Side-chain chemistry of a minibinder against a cyanobacterial DUF4864 protein

Burying nonpolar surface favors association, but burying a polar group without a partner carries a cost. The chosen site on the target, a DUF4864 domain-containing protein from Cyanophyceae, posed both problems at once: its helices and strands presented hydrophobic side chains among charged residues and backbone groups. An 88-residue minibinder was mutated against this surface, and each variant was compared with the working design, the best found up to that point. All structures and verdicts came from computation, none from laboratory measurement.

Target sequence: MGEHFLSEPALVPNSAQSAERSLSAADLAAIQTVITQQITAFQADEAAMAFSFASPEIQARFQTADQFMDMVRSEYPSVYRPQSVNFEAVEIVQGSPVQAVTLLGPAGQWVTAFYQMERQADDTWRIAGCILIPLPGETI

Starting binder sequence: MDEEEVKKRLKKILEELLKKAKRNYNFAQDPDFVFDLAEYIAIKGYDPEYVKEMLKSVVNGYDDSFDDEIDEFVEAMKEYVEMVEESE

Modelled complex:
Amino acid sequence: MGEHFLSEPALVPNSAQSAERSLSAADLAAIQTVITQQITAFQADEAAMAFSFASPEIQARFQTADQFMDMVRSEYPSVYRPQSVNFEAVEIVQGSPVQAVTLLGPAGQWVTAFYQMERQADDTWRIAGCILIPLPGETI
Amino acid sequence: MDEEEVKKRLKKILEELLKKAKRNYNFAQDPDFVFDLAEYIAIKGYDPEYVKEMLKSVVNGYDDSFDDEIDEFVEAMKEYVEMVEESE
């Protein structure tokens, strides 16, 4: 069942006490699918497709999908061209699902990407943030 | 210092770090997300050095001029987590 945590004010649960809904198996699969699809778009150099998976807030920070792609190429090489992609656990961090993904970068370097996921009003998912830490998986 | 004051200090340190960094856009450089992830790492009981490595990674153009502020953030985060755990 889709949850609407991110469509409500942060810090304030709904009057129904948010029902403390956890992520469903379908939510977890959808989150992995979104991240996989964006990485696939990077590998295909499809800037518009890759940009479409970013949250509206991220999209507002860039004027064009090409500017977003240029940033990813220069600053996120392990996301742009991973040699392997391994999904770790998802945790709720301050109301946001955070998906940890262990990546083997193009130069053989290990990094862990922490994707902040954002549920949209239509219950689809978008990437609201990504922080890379140069540590192997499961060190978190 | 109480829990709210420590949290405000932490957010101020982080905002100053991000201002001083040479910026390439990082789509994860939302200060609130960086704070939330640092807090998550610390509450889960991971080594505090992990927060330090995260901050070095997030601050584009890191050099040793950031070390005092990063160390201050890590120390304050430890203090904050202890307060949160005691209030639970």

1. The first variant changed binder glutamate 39 to glutamine, isoleucine 41 to phenylalanine and methionine 54 to arginine. Glu39 had grazed target Gln94, while Ile41 brushed target Ile133 and Met54 rested against it. The combination was predicted to be severely damaging. No reliable binding arrangement emerged; a charge beside Ile133 may have been costly, but no mutation was isolated.

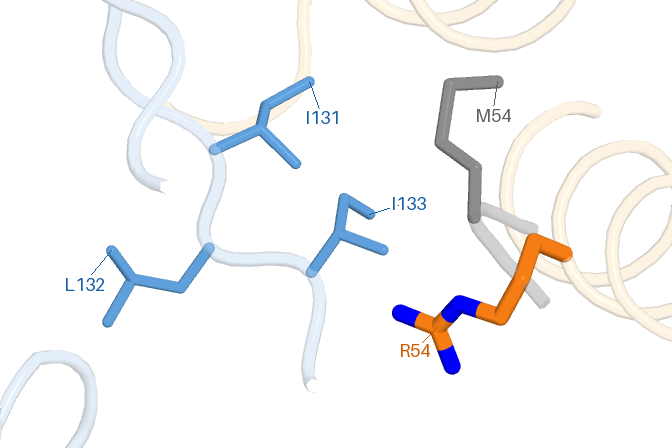
Methionine 54 to arginine near target Ile131, Leu132 and Ile133, with the old side chain gray, the new one orange and target residues blue. Each close-up shows one of several predicted models, with close polar atoms joined by dashes; the discussion ignores those that don't recur across predictions.

2. Glutamate 39 to aspartate was combined with tyrosine 50 to glutamine and methionine 54 to aspartate. Glu39 lay at the fringe, whereas Tyr50 covered target Ile133 and Leu135, and Met54 shared Ile133. This variant ranked far lower. Its placement was uncertain, plausibly because polar groups had replaced the nonpolar cover of that patch.

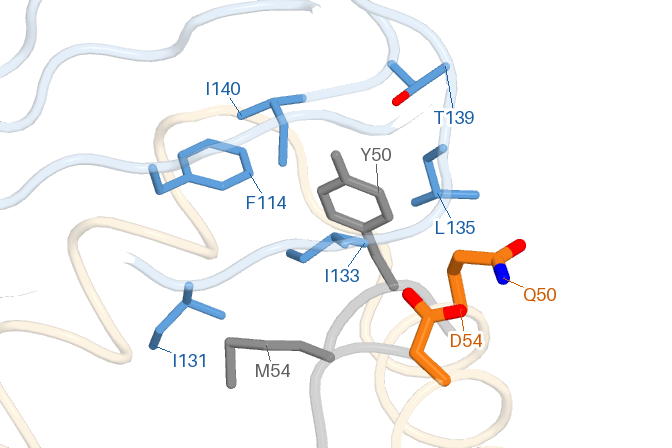
Tyrosine 50 to glutamine and methionine 54 to aspartate, laid onto the earlier pose near target Phe114, Ile131, Ile133 and Leu135.

3. Next came tyrosine 25 to asparagine, phenylalanine 33 to histidine and serine 57 to methionine. On the target, Tyr25 had contacted Phe62 and Met71, Phe33 had contacted Gln116 and Ile131, and Ser57 had hydrogen-bonded to the Leu132 backbone. Together they were predicted to be damaging. The complex could not be modelled dependably, and either reduced hydrophobicity or the missing serine hydroxyl could have contributed.

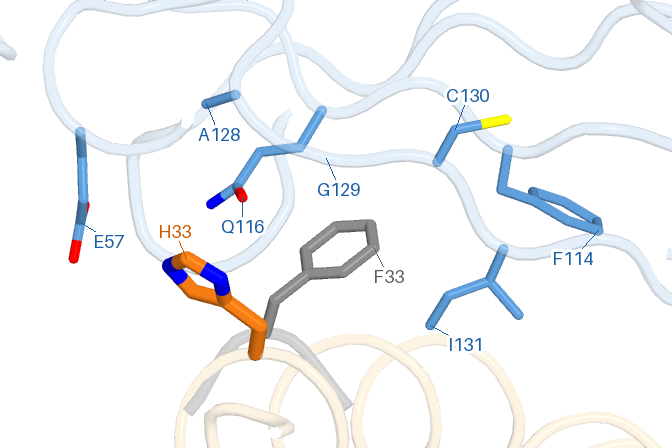
Phenylalanine 33 to histidine, laid onto the earlier pose near target Phe114, Gln116 and Ile131.

4. Another variant carried tyrosine 25 to alanine, leucine 37 to histidine and tyrosine 50 to lysine. Leu37 had lain against target Phe114 and Ile131, and the tyrosines against target Phe62, Met71, Ile133 and Leu135. It ranked much lower and had no well-defined docking position. Stripping hydrophobic surface from several patches was a likely cause, although the individual effects could not be separated.

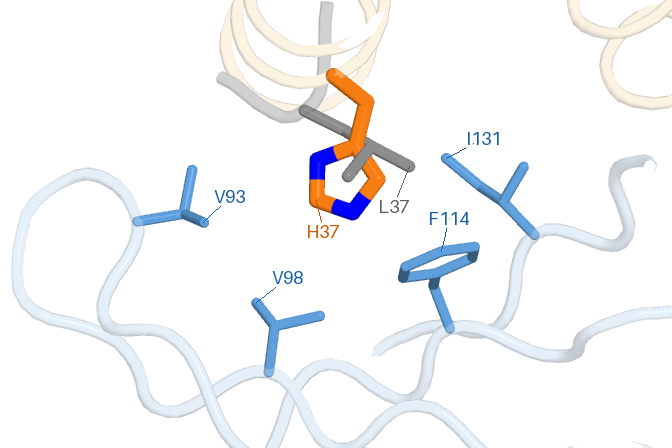
Leucine 37 to histidine, with target Val93, Val98, Phe114 and Ile131.

5. Isoleucine 41 to valine shortened a side chain that only just reached target Ile133. The mutation was predicted to be tolerated, with essentially no change in rank, and was not retained. Val41 settled against Ile133, and binder Gln29 gained a hydrogen bond to target Arg61. Either branched hydrocarbon apparently sufficed here.

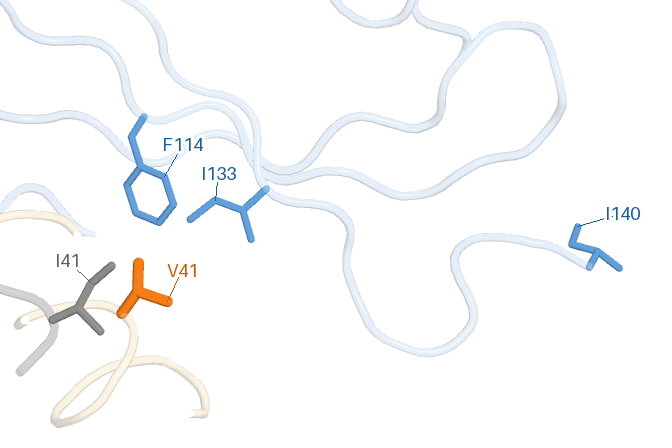
Isoleucine 41 to valine, with target Phe114, Ile133 and Ile140.

6. Glutamate 39 to arginine reversed the charge of a residue in marginal contact with target Gln94. The variant ranked lower. It yielded no trustworthy complex, a result that so slight an original contact did not explain.

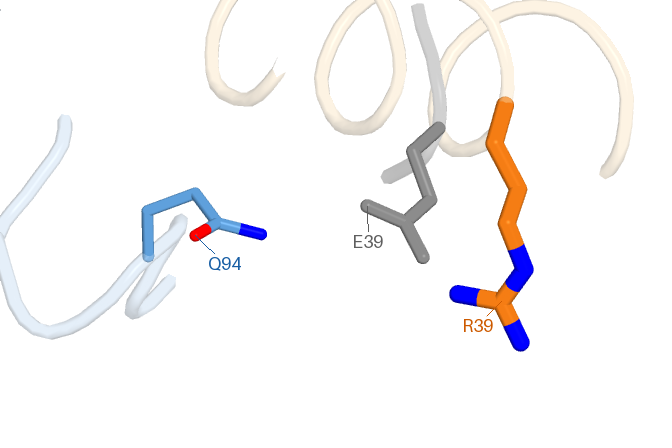
Glutamate 39 to arginine, with target Gln94.

7. Asparagine 26 to glycine removed a loop side chain that had leaned on target Tyr76 and hydrogen-bonded to it. The mutation was predicted to be strongly advantageous, and this variant became the working design. The Gly26 backbone bonded to target Arg61, and binder Tyr40 gained a hydrogen bond to target Glu91, although binder Tyr50 left target Leu135. Glycine permits backbone angles that other residues disfavor, which may have let the loop seat more comfortably.

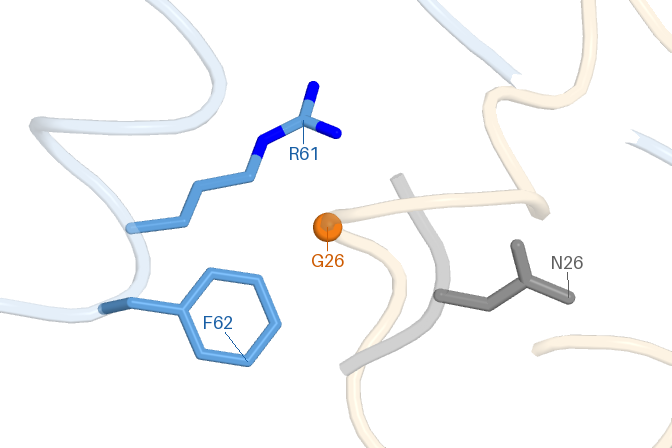
Asparagine 26 to glycine near target Arg61 and Phe62, with the old binder laid onto the new pose.

8. Asparagine 60 to threonine altered a loop residue that skimmed target Glu75. A lower rank followed. Thr60 made fuller contact with Glu75, while binder Tyr50 traded target Ile133 for Leu135. These small shifts offered no clear explanation.

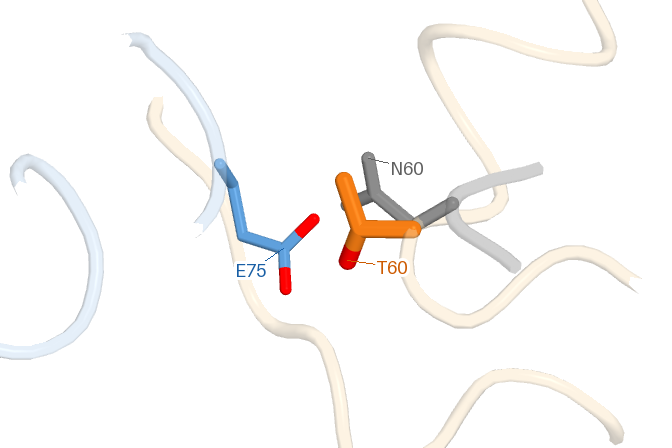
Asparagine 60 to threonine, with target Glu75.

9. Phenylalanine 33 to tyrosine added a hydroxyl to a ring seated against target Gln116, Gly129 and Ile131. The prediction was of severe damage. The binder shifted, and Tyr33 met target Val93 and Gln116 instead. Binder Phe27 exchanged target Phe68 and Tyr76 for Gln116 and Ile131, and the bond from Tyr40 to target Glu91 broke. The ring's original seat probably had neither room nor a partner for a hydroxyl.

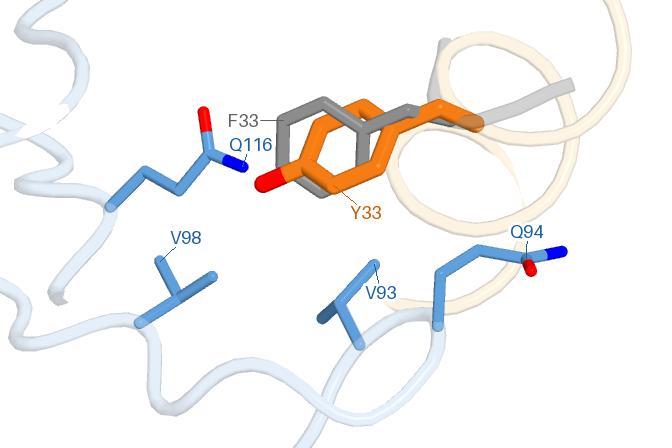
Phenylalanine 33 to tyrosine near target Val93, Gln94, Val98 and Gln116, with the old binder laid onto the new pose.

10. Leucine 37 to isoleucine moved the branch point of a side chain resting on target Phe114 and Ile131. This variant ranked far lower. Ile37 kept both partners and some contacts appeared elsewhere, but binder Tyr40 lost target Glu91 and Val93, and binder Ser57 lost its bond to the target Leu132 backbone. Branching nearer the main chain may have disturbed how the helices sat, so that shape mattered as well as hydrophobicity.

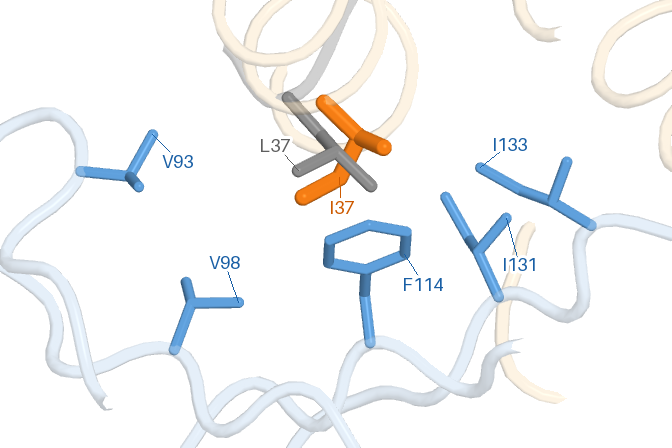
Leucine 37 to isoleucine, with target Val93, Val98, Phe114, Ile131 and Ile133.

11. Glutamine 29 to tyrosine replaced a loop residue with no persistent target contact. The mutation was predicted to be advantageous and joined Gly26 in the working design. Tyr29 lay against target Gly129 and Ile131, and its backbone bonded to target Arg61. As the binder shifted, its Ala28 reached target Met71 and formed a backbone-to-backbone hydrogen bond with target Cys130, while its Phe27 withdrew from target Phe68, Tyr76 and Cys130. The new ring and backbone pairing presumably outweighed that withdrawal.

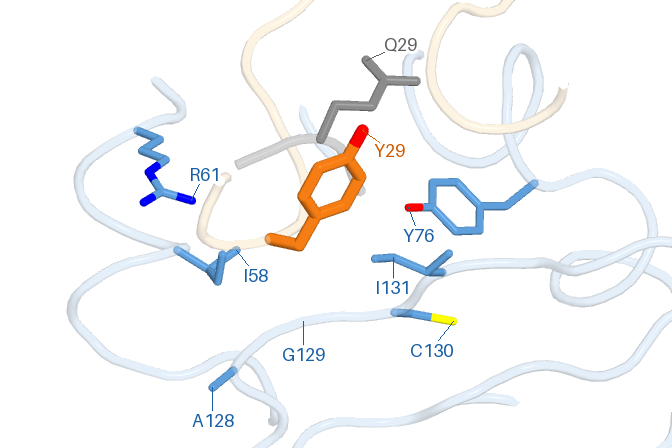
Glutamine 29 to tyrosine near target Arg61, Gly129, Cys130 and Ile131, with the old binder laid onto the new pose.

12. Aspartate 30 to histidine removed a negative charge lying close to target Glu57, itself an acid. Predicted to be tolerated, the mutation left the rank about level and was not kept. His30 only brushed target Glu57, Arg61 and Ala128, and binder Phe33 gained target Phe114. Any repulsion between the acids had apparently cost little.

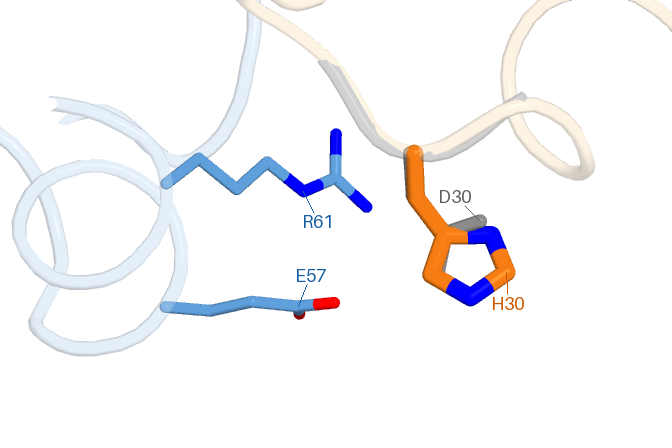
Aspartate 30 to histidine, with target Glu57 and Arg61.

13. Phenylalanine 27 to serine removed a ring that by now only grazed target Ile58, Arg61 and Phe62. The variant ranked far lower. Ser27 retained a faint contact with Arg61, but the binder moved: its Arg23 lost a salt bridge to target Glu75, Tyr25 left target Asp70, and Ala28 left target Met71. The ring may have been steadying a loop with little other anchorage.

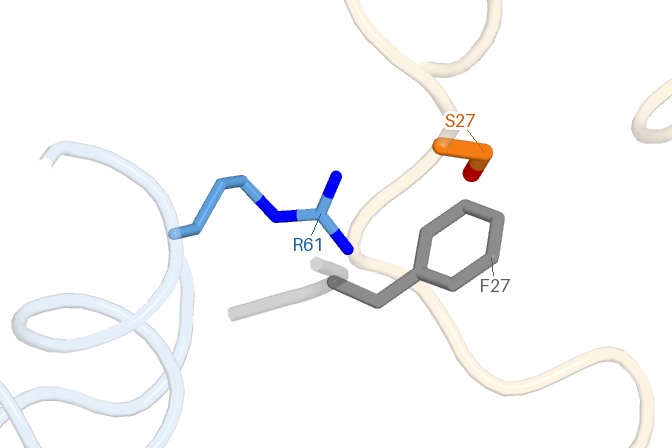
Phenylalanine 27 to serine near target Arg61, with the old binder laid onto the new pose.

14. Alanine 28 to tyrosine, aspartate 30 to asparagine and glutamate 39 to phenylalanine were made together. Ala28 had touched target Met71 and Tyr76 and paired with the Cys130 backbone; Asp30 lay near target Glu57, and Glu39 near target Gln94. The variant ranked higher, and all three mutations entered the working design. Tyr28 kept the backbone bond, nestled among target Ile58, Phe68, Met71, Tyr76, Ile127 and Cys130, and hydrogen-bonded to target Gln38. Asn30 and Phe39 made only glancing contacts. Filling the pocket that binder Phe27 had originally occupied was a plausible explanation, but Tyr28 was never tested alone.

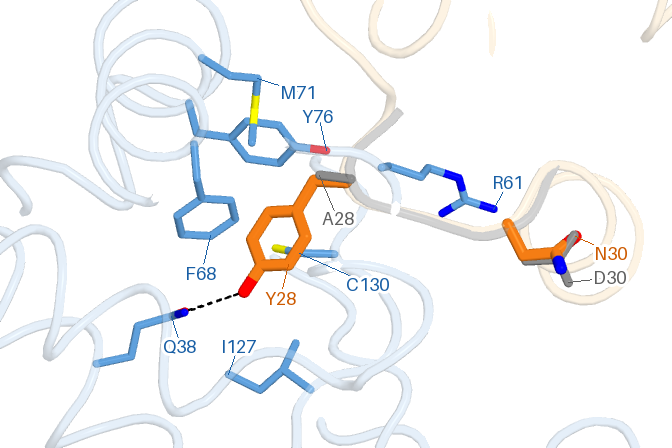
Alanine 28 to tyrosine and aspartate 30 to asparagine, with target Gln38, Arg61, Phe68, Met71, Tyr76, Ile127 and Cys130.

15. Phenylalanine 27 to serine was tried again in this background, where the ring still skimmed target Ile58, Arg61 and Phe62. It was predicted to be tolerated, ranking about the same, and was not adopted. Ser27 kept those light contacts, although binder Tyr29 lost its backbone bond to target Arg61. The contrast with variant 13 suggested that the loop, perhaps now anchored by Tyr28, no longer depended on its Phe27 ring.

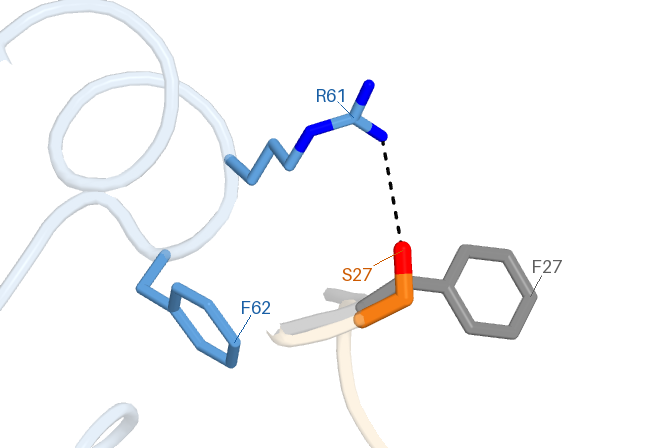
Phenylalanine 27 to serine, with target Arg61 and Phe62.

16. Glutamate 53 to isoleucine accompanied valine 58 to proline and asparagine 60 to lysine. Glu53 had brushed target Ile133 and Pro134, Val58 had brushed target Ile131, and Asn60 had hydrogen-bonded to target Glu75. The set was predicted to be highly damaging, and no credible complex resulted. Proline, which lacks an amide hydrogen, may have distorted the helix beside binder Ser57, though the other mutations could have shared responsibility.

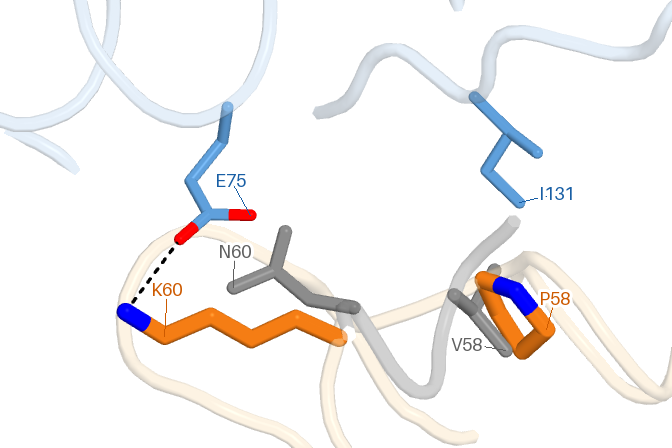
Asparagine 60 to lysine and valine 58 to proline, with target Glu75 and Ile131.

The best design overall was variant 14, which carried Gly26, Tyr28, Tyr29, Asn30 and Phe39. It ranked far higher than the start, and its interface was predicted with confidence.

Final binder sequence: MDEEEVKKRLKKILEELLKKAKRNYGFYYNPDFVFDLAFYIAIKGYDPEYVKEMLKSVVNGYDDSFDDEIDEFVEAMKEYVEMVEESE

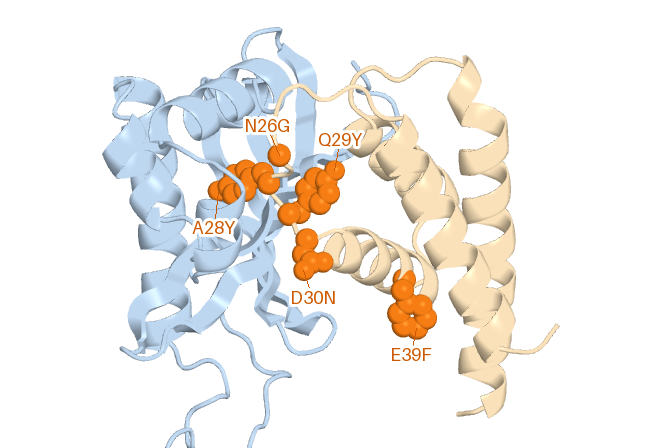
The final complex, with the target pale blue, the binder pale orange and the side chains that differ from the start shown as orange spheres.

The predictions favored a binder loop with glycine at 26 and tyrosines at 28 and 29. Tyr28 filled the target's hydrophobic pocket around Phe68, Met71 and Tyr76, with Gln38 as a polar partner and a backbone bond to Cys130, while Tyr29 covered target Ile131. On the target's strands, they favored phenylalanine at binder position 33 and leucine at 37 over Phe114 and Ile131, with nonpolar Met54 beside Ile131 and Ile133. Polar contacts completed the modelled interface, joining binder Arg23 and Asn60 to target Glu75, Tyr40 to target Glu91, and Ser57 to the target Leu132 backbone.

Binder positions 30 and 41 tolerated the single substitutions tried, as did 27 once the loop carried Tyr28. The predictions disfavored tyrosine at 33, isoleucine at 37, arginine at 39 and threonine at 60. With less certainty, because these mutations came in groups, they also argued against proline at 58 and against polar or charged replacements for the side chains covering the target's hydrophobic patches.